The surface that the binder covers on the baseplate protein has two parts, a group of neighbouring helices and the extended tail that ends the chain. The binder, a 90-residue minibinder, lays its helix and fourth strand against the helices and pairs its fifth strand with the tail. All structures and outcomes described here are computed, and none has been tested by experiment.

Target sequence: MSDLEIKIKNDNGELVVKECKSLTVRDYRNYLIMQDELAKGDDPEHVKLDKQLTFMASLFEGLTVDMLYDKYNMYELNNALANLYVKLIGGEPEDPKETT

Starting design: SLAKVEIELKDDGILDIRITLKGTGEELRLELDQKEMSENQMGAALFKFRQHAFVVLKKHYPDFAGVRMVLERKSNGALDVVIEIFRRRQ

Folding the sequences together gives this model.
């Protein structure tokens, strides 16, 4: 089991936990492909969003793109994606910056 | 480090985010106006800004690995932005 979980409401309005599958080299490859497509970079914003949500849904069993679109606001989605991408990025963070 | 990151809460309640690339001096800037923007609008703005920062940093730095930007409301109601820039090991 991966060390990443997200919380999201189901169709009954109940908050459920979805667990990220064990990430594979193929998942990393797919992440790199997605990031390259985003970086080419004149896609409309909704296409950039579609690509990222499709990738995210592929990593969590029982998670669909419709759930992400319909059960999160952008605040929740942004944070969930950011935490997922950290698991794929590798490397070391520079000193984090916070609001002063 | 690859870039200078400055996050300031101005007196008027605006969060001013600036990322300055050290090699070129190029500046990426985002203002989040807490009085005029909903939480959802601020999330969307940060989402777009992160995508833009990723593209710019990737173009300029071969060891750039990624960037994390999150918007969090603290328990005291204050808004916080955390930005982390990641580098690949050599």
């Amino acid at each position: 089991m991966s060390d990443l979980e997200i919380k999201i409401k189901n169709d009954n309005g109940e908050l459920v936990v979805k667990e990220c599958k064990s990430l594979t080299v193929r998942d990393y490859r797919n992440y790199l492909i997605m990031q390259d497509e985003l970086a080419k970079g004149d896609d409309p914003e909704h296409v950039k969003l579609d690509k990222q949500l499709t990738f995210m849904a592929s990593l969590f069993e029982g998670l669909t793109v419709d759930m992400l679109y319909d059960k999160y606001n952008m605040y929740e989605l942004n944070n969930a994606l950011a935490n997922l991408y950290v698991k794929l990025i590798g490397g070391e963070p520079e000193d984090p910056k916070e609001t002063t | 480090s690859l870039a200078k990151v400055e996050i300031e809460l101005k007196d008027d309640g605006i969060l001013d985010i600036r990322i300055t690339l050290k090699g070129t001096g190029e500046e990426l800037r985002l203002e989040l106006d807490q009085k005029e923007m909903s939480e959802n609008q601020m999330g969307a703005a940060l989402f777009k800004f992160r995508q833009h920062a990723f593209v710019v940093l990737k173009k300029h730095y071969p060891d750039f690995a990624g960037v994390r930007m999150v918007l969090e409301r603290k328990s005291n109601g204050a808004l916080d932005v955390v930005i982390e820039i990641f580098r690949r090991r050599q």

## Mutant 1: Val81Asp

Val81Asp in the binder's fifth strand is predicted to give looser binding than the starting design. Val81 hydrogen-bonds through its backbone to target Thr99, whereas Asp81 makes no lasting contact, and binder Ile7 and Leu15 also lose hold of Thr99. Aspartate is a poor strand former, which may loosen the pairing with the tail. The starting design is kept.

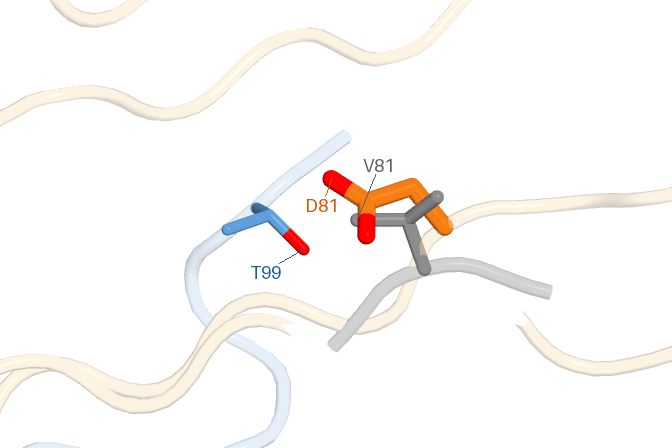
Val81Asp beside target Thr99, with the old side chain in gray, the new one in orange and the target in blue. Each close-up shows one of several predicted models, with close polar atoms joined by dashes; the text counts only contacts that most of the models share.

## Mutant 2: Leu46Val + Arg87Trp

Leu46Val + Arg87Trp appears in the model to enhance binding. In the binder's helix, leucine and valine alike only graze target Asn78. In the fifth strand, Trp87 keeps the backbone pairing with target Glu92 and still lies against Glu94, replacing arginine's salt bridge there with a hydrogen bond. The changes cannot be credited separately, and both are carried forward.

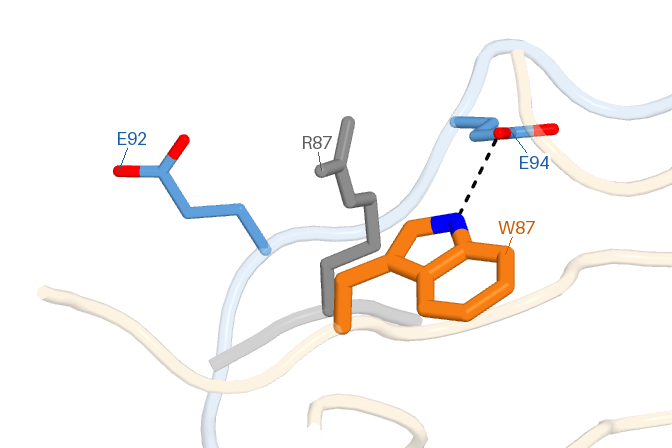
Arg87Trp with target Glu92 and Glu94.

## Mutant 3: Glu84Phe

The Glu84Phe mutant is expected to bind far more weakly than the best design so far. Either side chain rests against target Pro96 from the fifth strand, so the local contact does not explain the result. Elsewhere, binder Lys58 loses its salt bridge to target Asp36 and binder Asp80 its hydrogen bond to the Thr99 backbone, suggesting a wider disturbance. Glu84 stays.

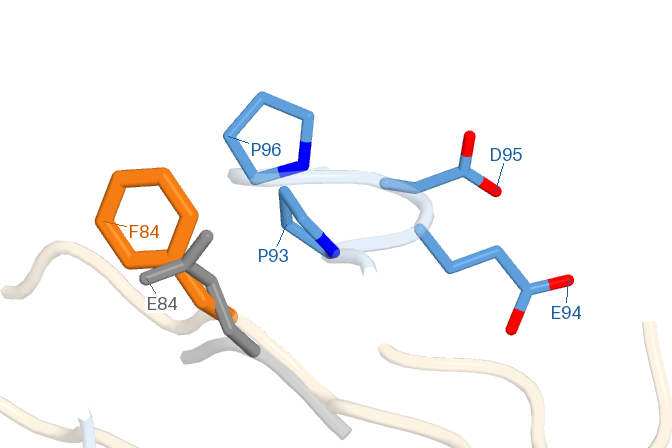
Glu84Phe beside target Pro93, Glu94, Asp95 and Pro96.

## Mutant 4: Gln51Asn + Ala65Ser

Between the best design so far and the Gln51Asn + Ala65Ser mutant, the former is by far the better predicted binder. Gln51, in the binder's helix, lies against target Leu38, while Ala65, in the fourth strand, skims Ile89 and Gly90. The mutant cannot be placed reliably on the target, so it is unclear whether the shorter amide or the added hydroxyl is responsible. Neither is kept.

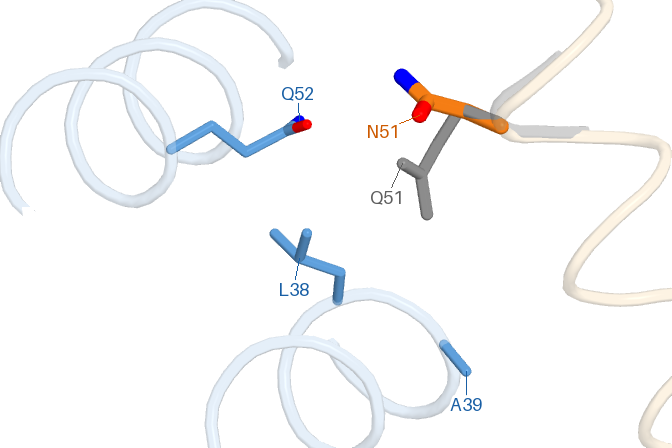
Gln51Asn near target Leu38, Ala39 and Gln52.

## Mutant 5: Trp87Phe

Trp87Phe produces looser predicted binding than the best design so far. Phe87 still covers target Glu94, but loses the hydrogen bond to it and the backbone pairing with Glu92. Arginine and tryptophan both carry a side-chain hydrogen-bond donor and phenylalanine does not, so this acidic stretch of the tail probably asks for more than an aromatic surface. Trp87 is retained.

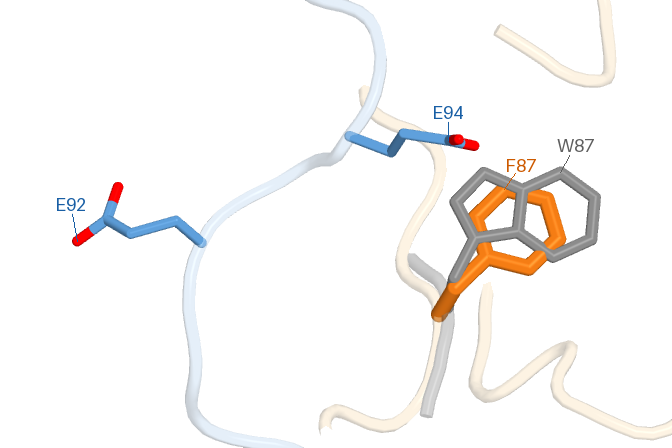
Trp87Phe with target Glu92 and Glu94.

## Mutant 6: Glu8Arg + Ala65Tyr

When Glu8Arg + Ala65Tyr is modelled, it appears to impair binding severely. In the binder's first strand, Glu8 brushes target Thr100, while Arg8 finds no steady partner. Tyr65 reaches further than alanine, resting on target Ile89 and Gly90 and hydrogen-bonding to the Ile89 backbone. Meanwhile binder Ser1 and Arg50 lose hydrogen bonds to target Glu94 and Gln52. Either change could be the cause, and both are dropped.

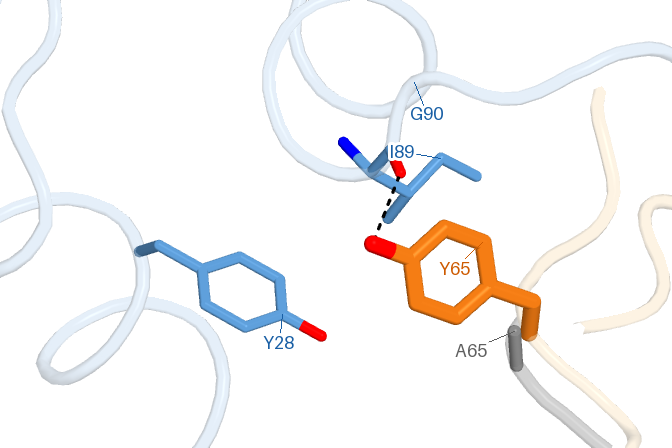
Ala65Tyr near target Tyr28, Ile89 and Gly90.

## Mutant 7: Arg73Leu

The Arg73Leu mutant is expected to bind about as well as the best design so far. Arg73, in the fourth strand, hardly reaches target Tyr75, whereas Leu73 sits against it and forms a backbone hydrogen bond to it. However, binder Leu79 gives up its own contact with Tyr75 and binder Val70 leaves target Asn79, so gains and losses may cancel. Arg73 remains.

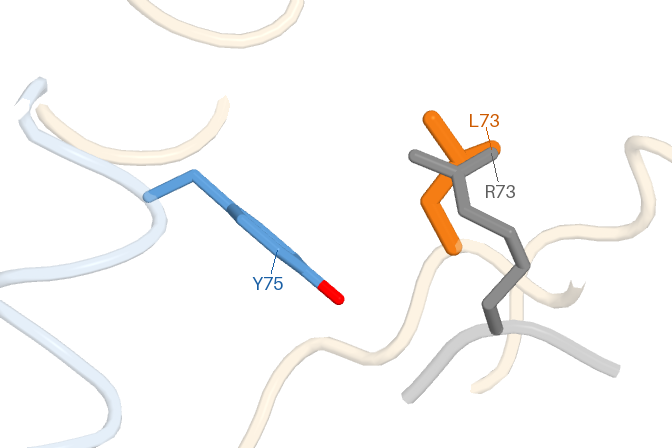
Arg73Leu beside target Tyr75.

## Mutant 8: Ile7Gln

Of the best design so far and the Ile7Gln mutant, the mutant is much the weaker predicted binder. Ile7 extends from the first strand to meet target Lys97, Glu98 and Thr99, and with glutamine no dependable complex emerges. A branched hydrophobic residue probably both supports the binder's sheet and gives the tail a surface to lie on, which a flexible amide would do poorly. Ile7 is kept.

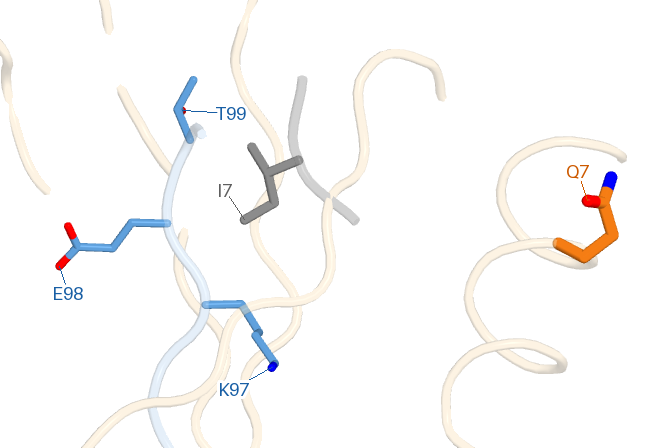
Ile7Gln, laid onto the earlier design's pose, with target Lys97, Glu98 and Thr99.

## Mutant 9: Gly43Ala

Gly43Ala is computed to give looser binding than the best design so far. Gly43, in the binder's helix, passes lightly over target Met74, Tyr75 and Asn78. The added methyl presses on Met74 and Tyr75, while binder Val70 and Leu79 lose contact with target Asn79 and Tyr75. Even this small group may hold the surfaces slightly apart, and glycine stays.

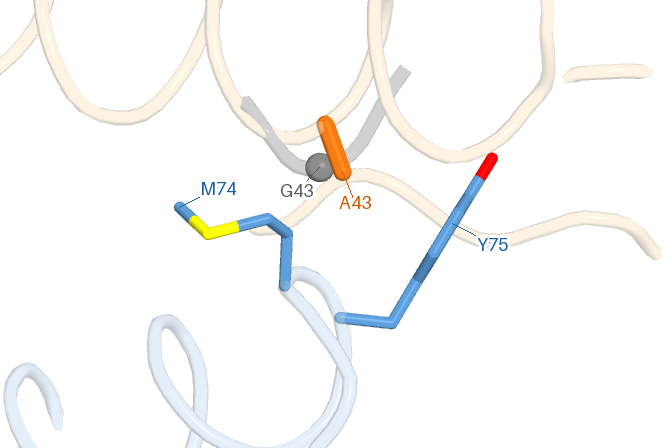
Gly43Ala against target Met74 and Tyr75.

## Mutant 10: Glu39Phe

In the model, Glu39Phe appears to impair binding greatly. Glu39, in the binder's helix, hydrogen-bonds to target Asn73 and lies along Tyr75, whereas the mutant has no well-defined position on the target. Phenylalanine cannot make that hydrogen bond, and its rigid ring may fit badly beside the tyrosine. The change is discarded.

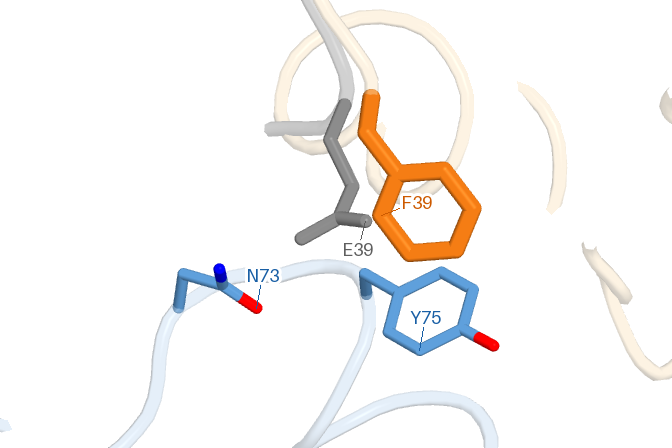
Glu39Phe, laid onto the earlier design's pose, with target Asn73 and Tyr75.

## Mutant 11: Phe86Ser

The Phe86Ser mutant is predicted to bind much more weakly than the best design so far. From the fifth strand, Phe86 covers target Val86, Ile89 and Pro93, a hydrophobic patch where the last helix gives way to the tail. With serine the complex is no longer modelled with confidence, presumably because a small polar group leaves this patch unfilled. Phe86 is retained.

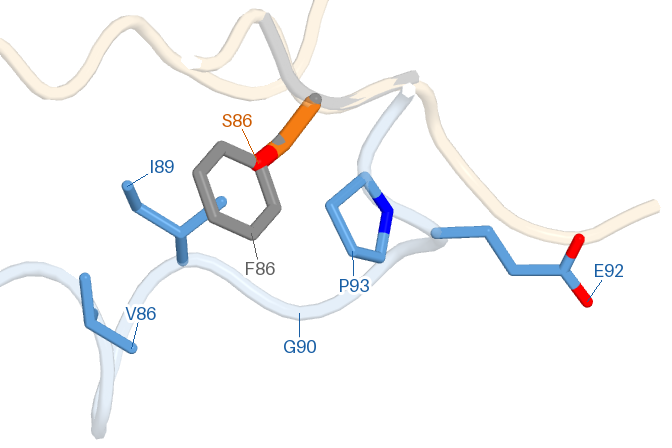
Phe86Ser, laid onto the earlier design's pose, with target Val86, Ile89, Gly90, Glu92 and Pro93.

## Mutant 12: Val55Gln

Between the best design so far and the Val55Gln mutant, the better predicted binder is the mutant. Both side chains touch target Ala39, and the differences lie further along the binder's helix. Gln51 gains a hydrogen bond to target Gln52, while Arg50 leaves Gln52 to hydrogen-bond with target Asn78 and rest on Ala82. Glutamine favours helices more than valine does and may help this one settle. The change is carried forward.

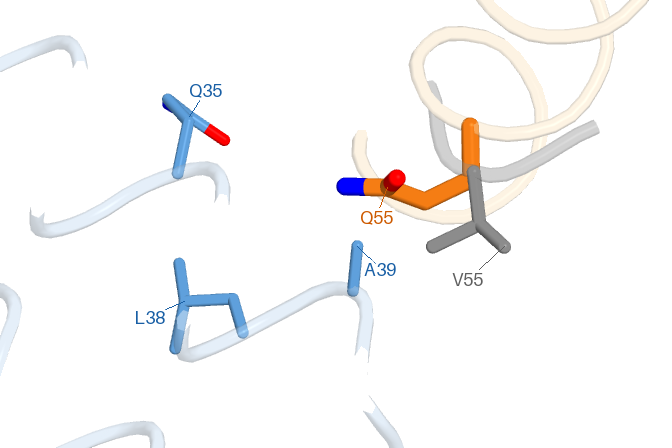
Val55Gln near target Gln35, Leu38 and Ala39.

## Mutant 13: Ala65Ile + Gly66Tyr

Ala65Ile + Gly66Tyr produces far looser predicted binding than the best design so far. The original fourth-strand residues only skim target Ile89, whereas both replacements lean on it and Tyr66 also reaches Tyr85. Binder Arg50 and Met69 lose their hydrogen bonds to target Asn78, and Arg50 leaves Ala82. The combined bulk may shift the binder at the expense of these contacts. Neither change is kept.

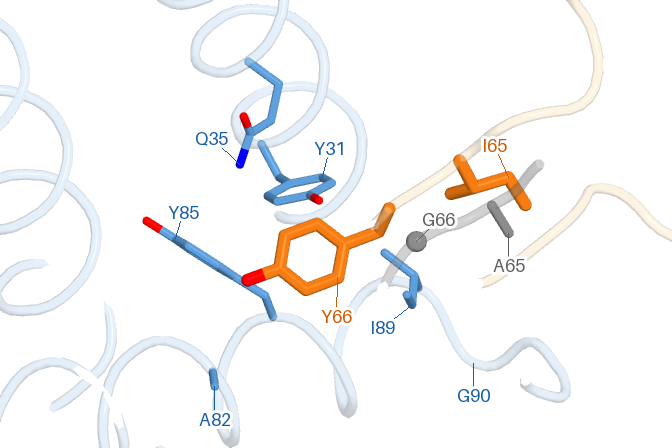
Ala65Ile + Gly66Tyr among target Tyr31, Gln35, Ala82, Tyr85, Ile89 and Gly90.

## Mutant 14: Arg50Phe + Phe54Tyr

As modelled, Arg50Phe + Phe54Tyr in the binder's helix appears to impair binding. Phe50 meets target Tyr85 in place of arginine's hydrogen bond to Asn78 and contact with Ala82. Tyr54 stays on target Gln35 and adds Tyr31. The binder shifts as a whole, its Val5 and Ile7 losing target Lys97, so the new aromatic contacts seem to come at the tail's expense. Their separate effects are unknown, and both changes are dropped.

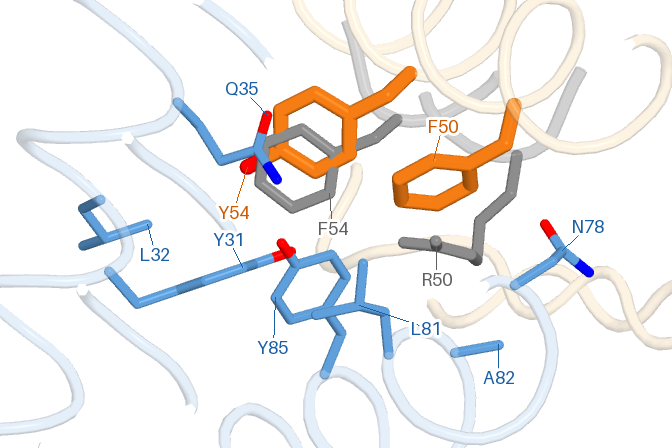
Arg50Phe + Phe54Tyr among target Tyr31, Leu32, Gln35, Asn78, Leu81, Ala82 and Tyr85.

## Mutant 15: Leu15Glu

The Leu15Glu mutant is expected to bind more strongly than the best design so far. Leu15, in the second strand, simply touches target Thr99. Glu15 preserves that contact and adds a hydrogen bond, plausibly a better match for a residue with both a methyl and a hydroxyl. Among other adjustments, binder Gln51 moves its hydrogen bond from target Gln52 to Gln35, and binder Leu79 regains Tyr75. Glu15 is carried forward.

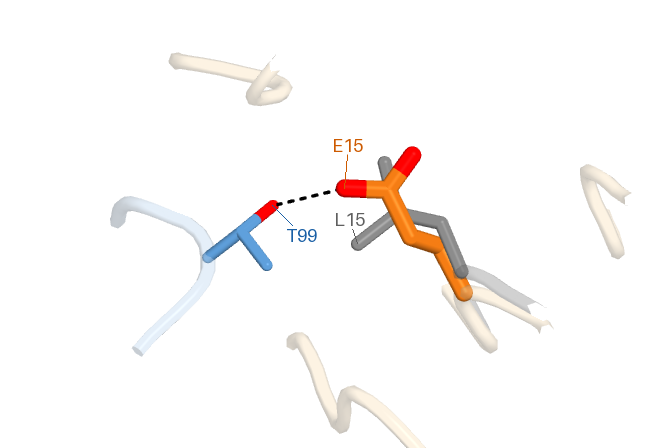
Leu15Glu beside target Thr99.

## Mutant 16: Val70Arg

Of the best design so far and the Val70Arg mutant, the former is predicted to bind much better. Arginine, like valine, lies against target Asn79 from the fourth strand, but neighbouring Leu71 loses its backbone hydrogen bond to Asn79. Binder Arg68 also leaves target Val86, and binder Glu39 parts from Asn73. The long, charged side chain probably disturbs the strand's close fit to the target helix. Val70 stays.

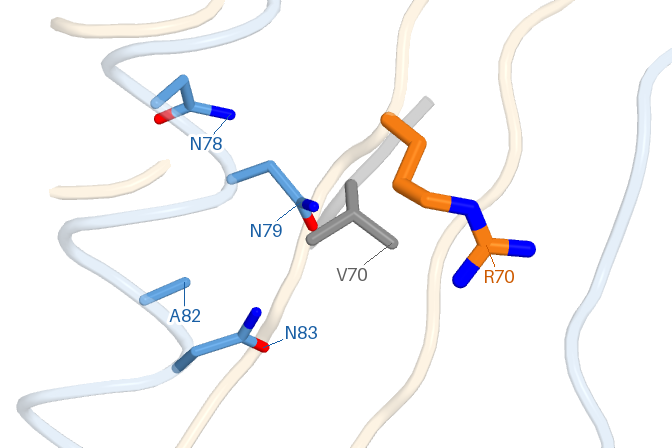
Val70Arg near target Asn78, Asn79, Ala82 and Asn83.

## Mutant 17: Lys58Glu

Lys58Glu is computed to give much looser binding than the best design so far. Lys58, in the binder's helix, makes only slight contact with target Asp36 at this stage, but Glu58 brings a negative charge close to that aspartate. Repulsion is the likely cause, and binder Ser1, Val5 and Ile7 also lose contacts with the tail. Lys58 is kept.

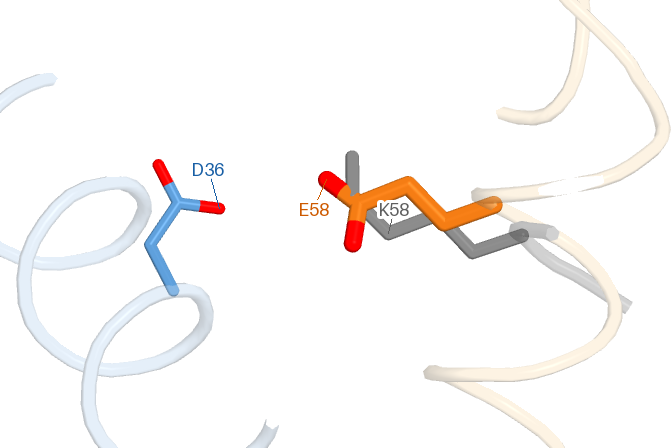
Lys58Glu beside target Asp36.

## The final design and the target's preferences

The best design overall is mutant 15, which carries Leu15Glu + Leu46Val + Val55Gln + Arg87Trp. Its interface is modelled with confidence, and it is predicted to bind far better than the starting design.

Final design: SLAKVEIELKDDGIEDIRITLKGTGEELRLELDQKEMSENQMGAAVFKFRQHAFQVLKKHYPDFAGVRMVLERKSNGALDVVIEIFWRRQ

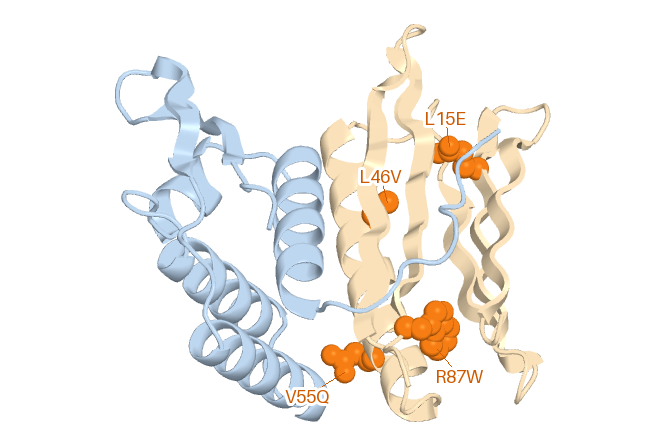
The whole final complex, with the target in pale blue, the binder in pale orange and the side chains that differ from the start as orange spheres.

Along the tail, the predictions favour an unbroken backbone pairing between binder residues 81 to 87 and the target from Thr99 back to Glu92. The binder does best with a strand former at 81, a branched hydrophobic residue at 7 and a large hydrophobic one at 86, facing target Val86, Ile89 and Pro93. Hydrogen-bonding side chains suit binder position 15, opposite Thr99, and position 87, opposite Glu94, and glutamate is preferred to phenylalanine at 84.

Against the helices, the predictions favour binder Glu39 beside target Asn73 and Tyr75, glycine at 43, a compact residue at 70, glutamine at 55 and lysine at 58. Binder Phe47, lying over target Leu49, Met74, Asn78 and Leu81, and the hydrogen bonds from binder Arg50 and Arg68 to target Asn78 and Asn83 complete this face, although none is tested alone. Position 73 accepts either arginine or leucine.

The predictions argue against negative charge next to target Asp36, polar replacements for binder Ile7 or Phe86, and added bulk at binder positions 43 and 70. Enlarging Ala65 and Gly66 also fares badly, though only in paired changes. On this surface, a larger side chain often gains a local contact while the binder loses others elsewhere.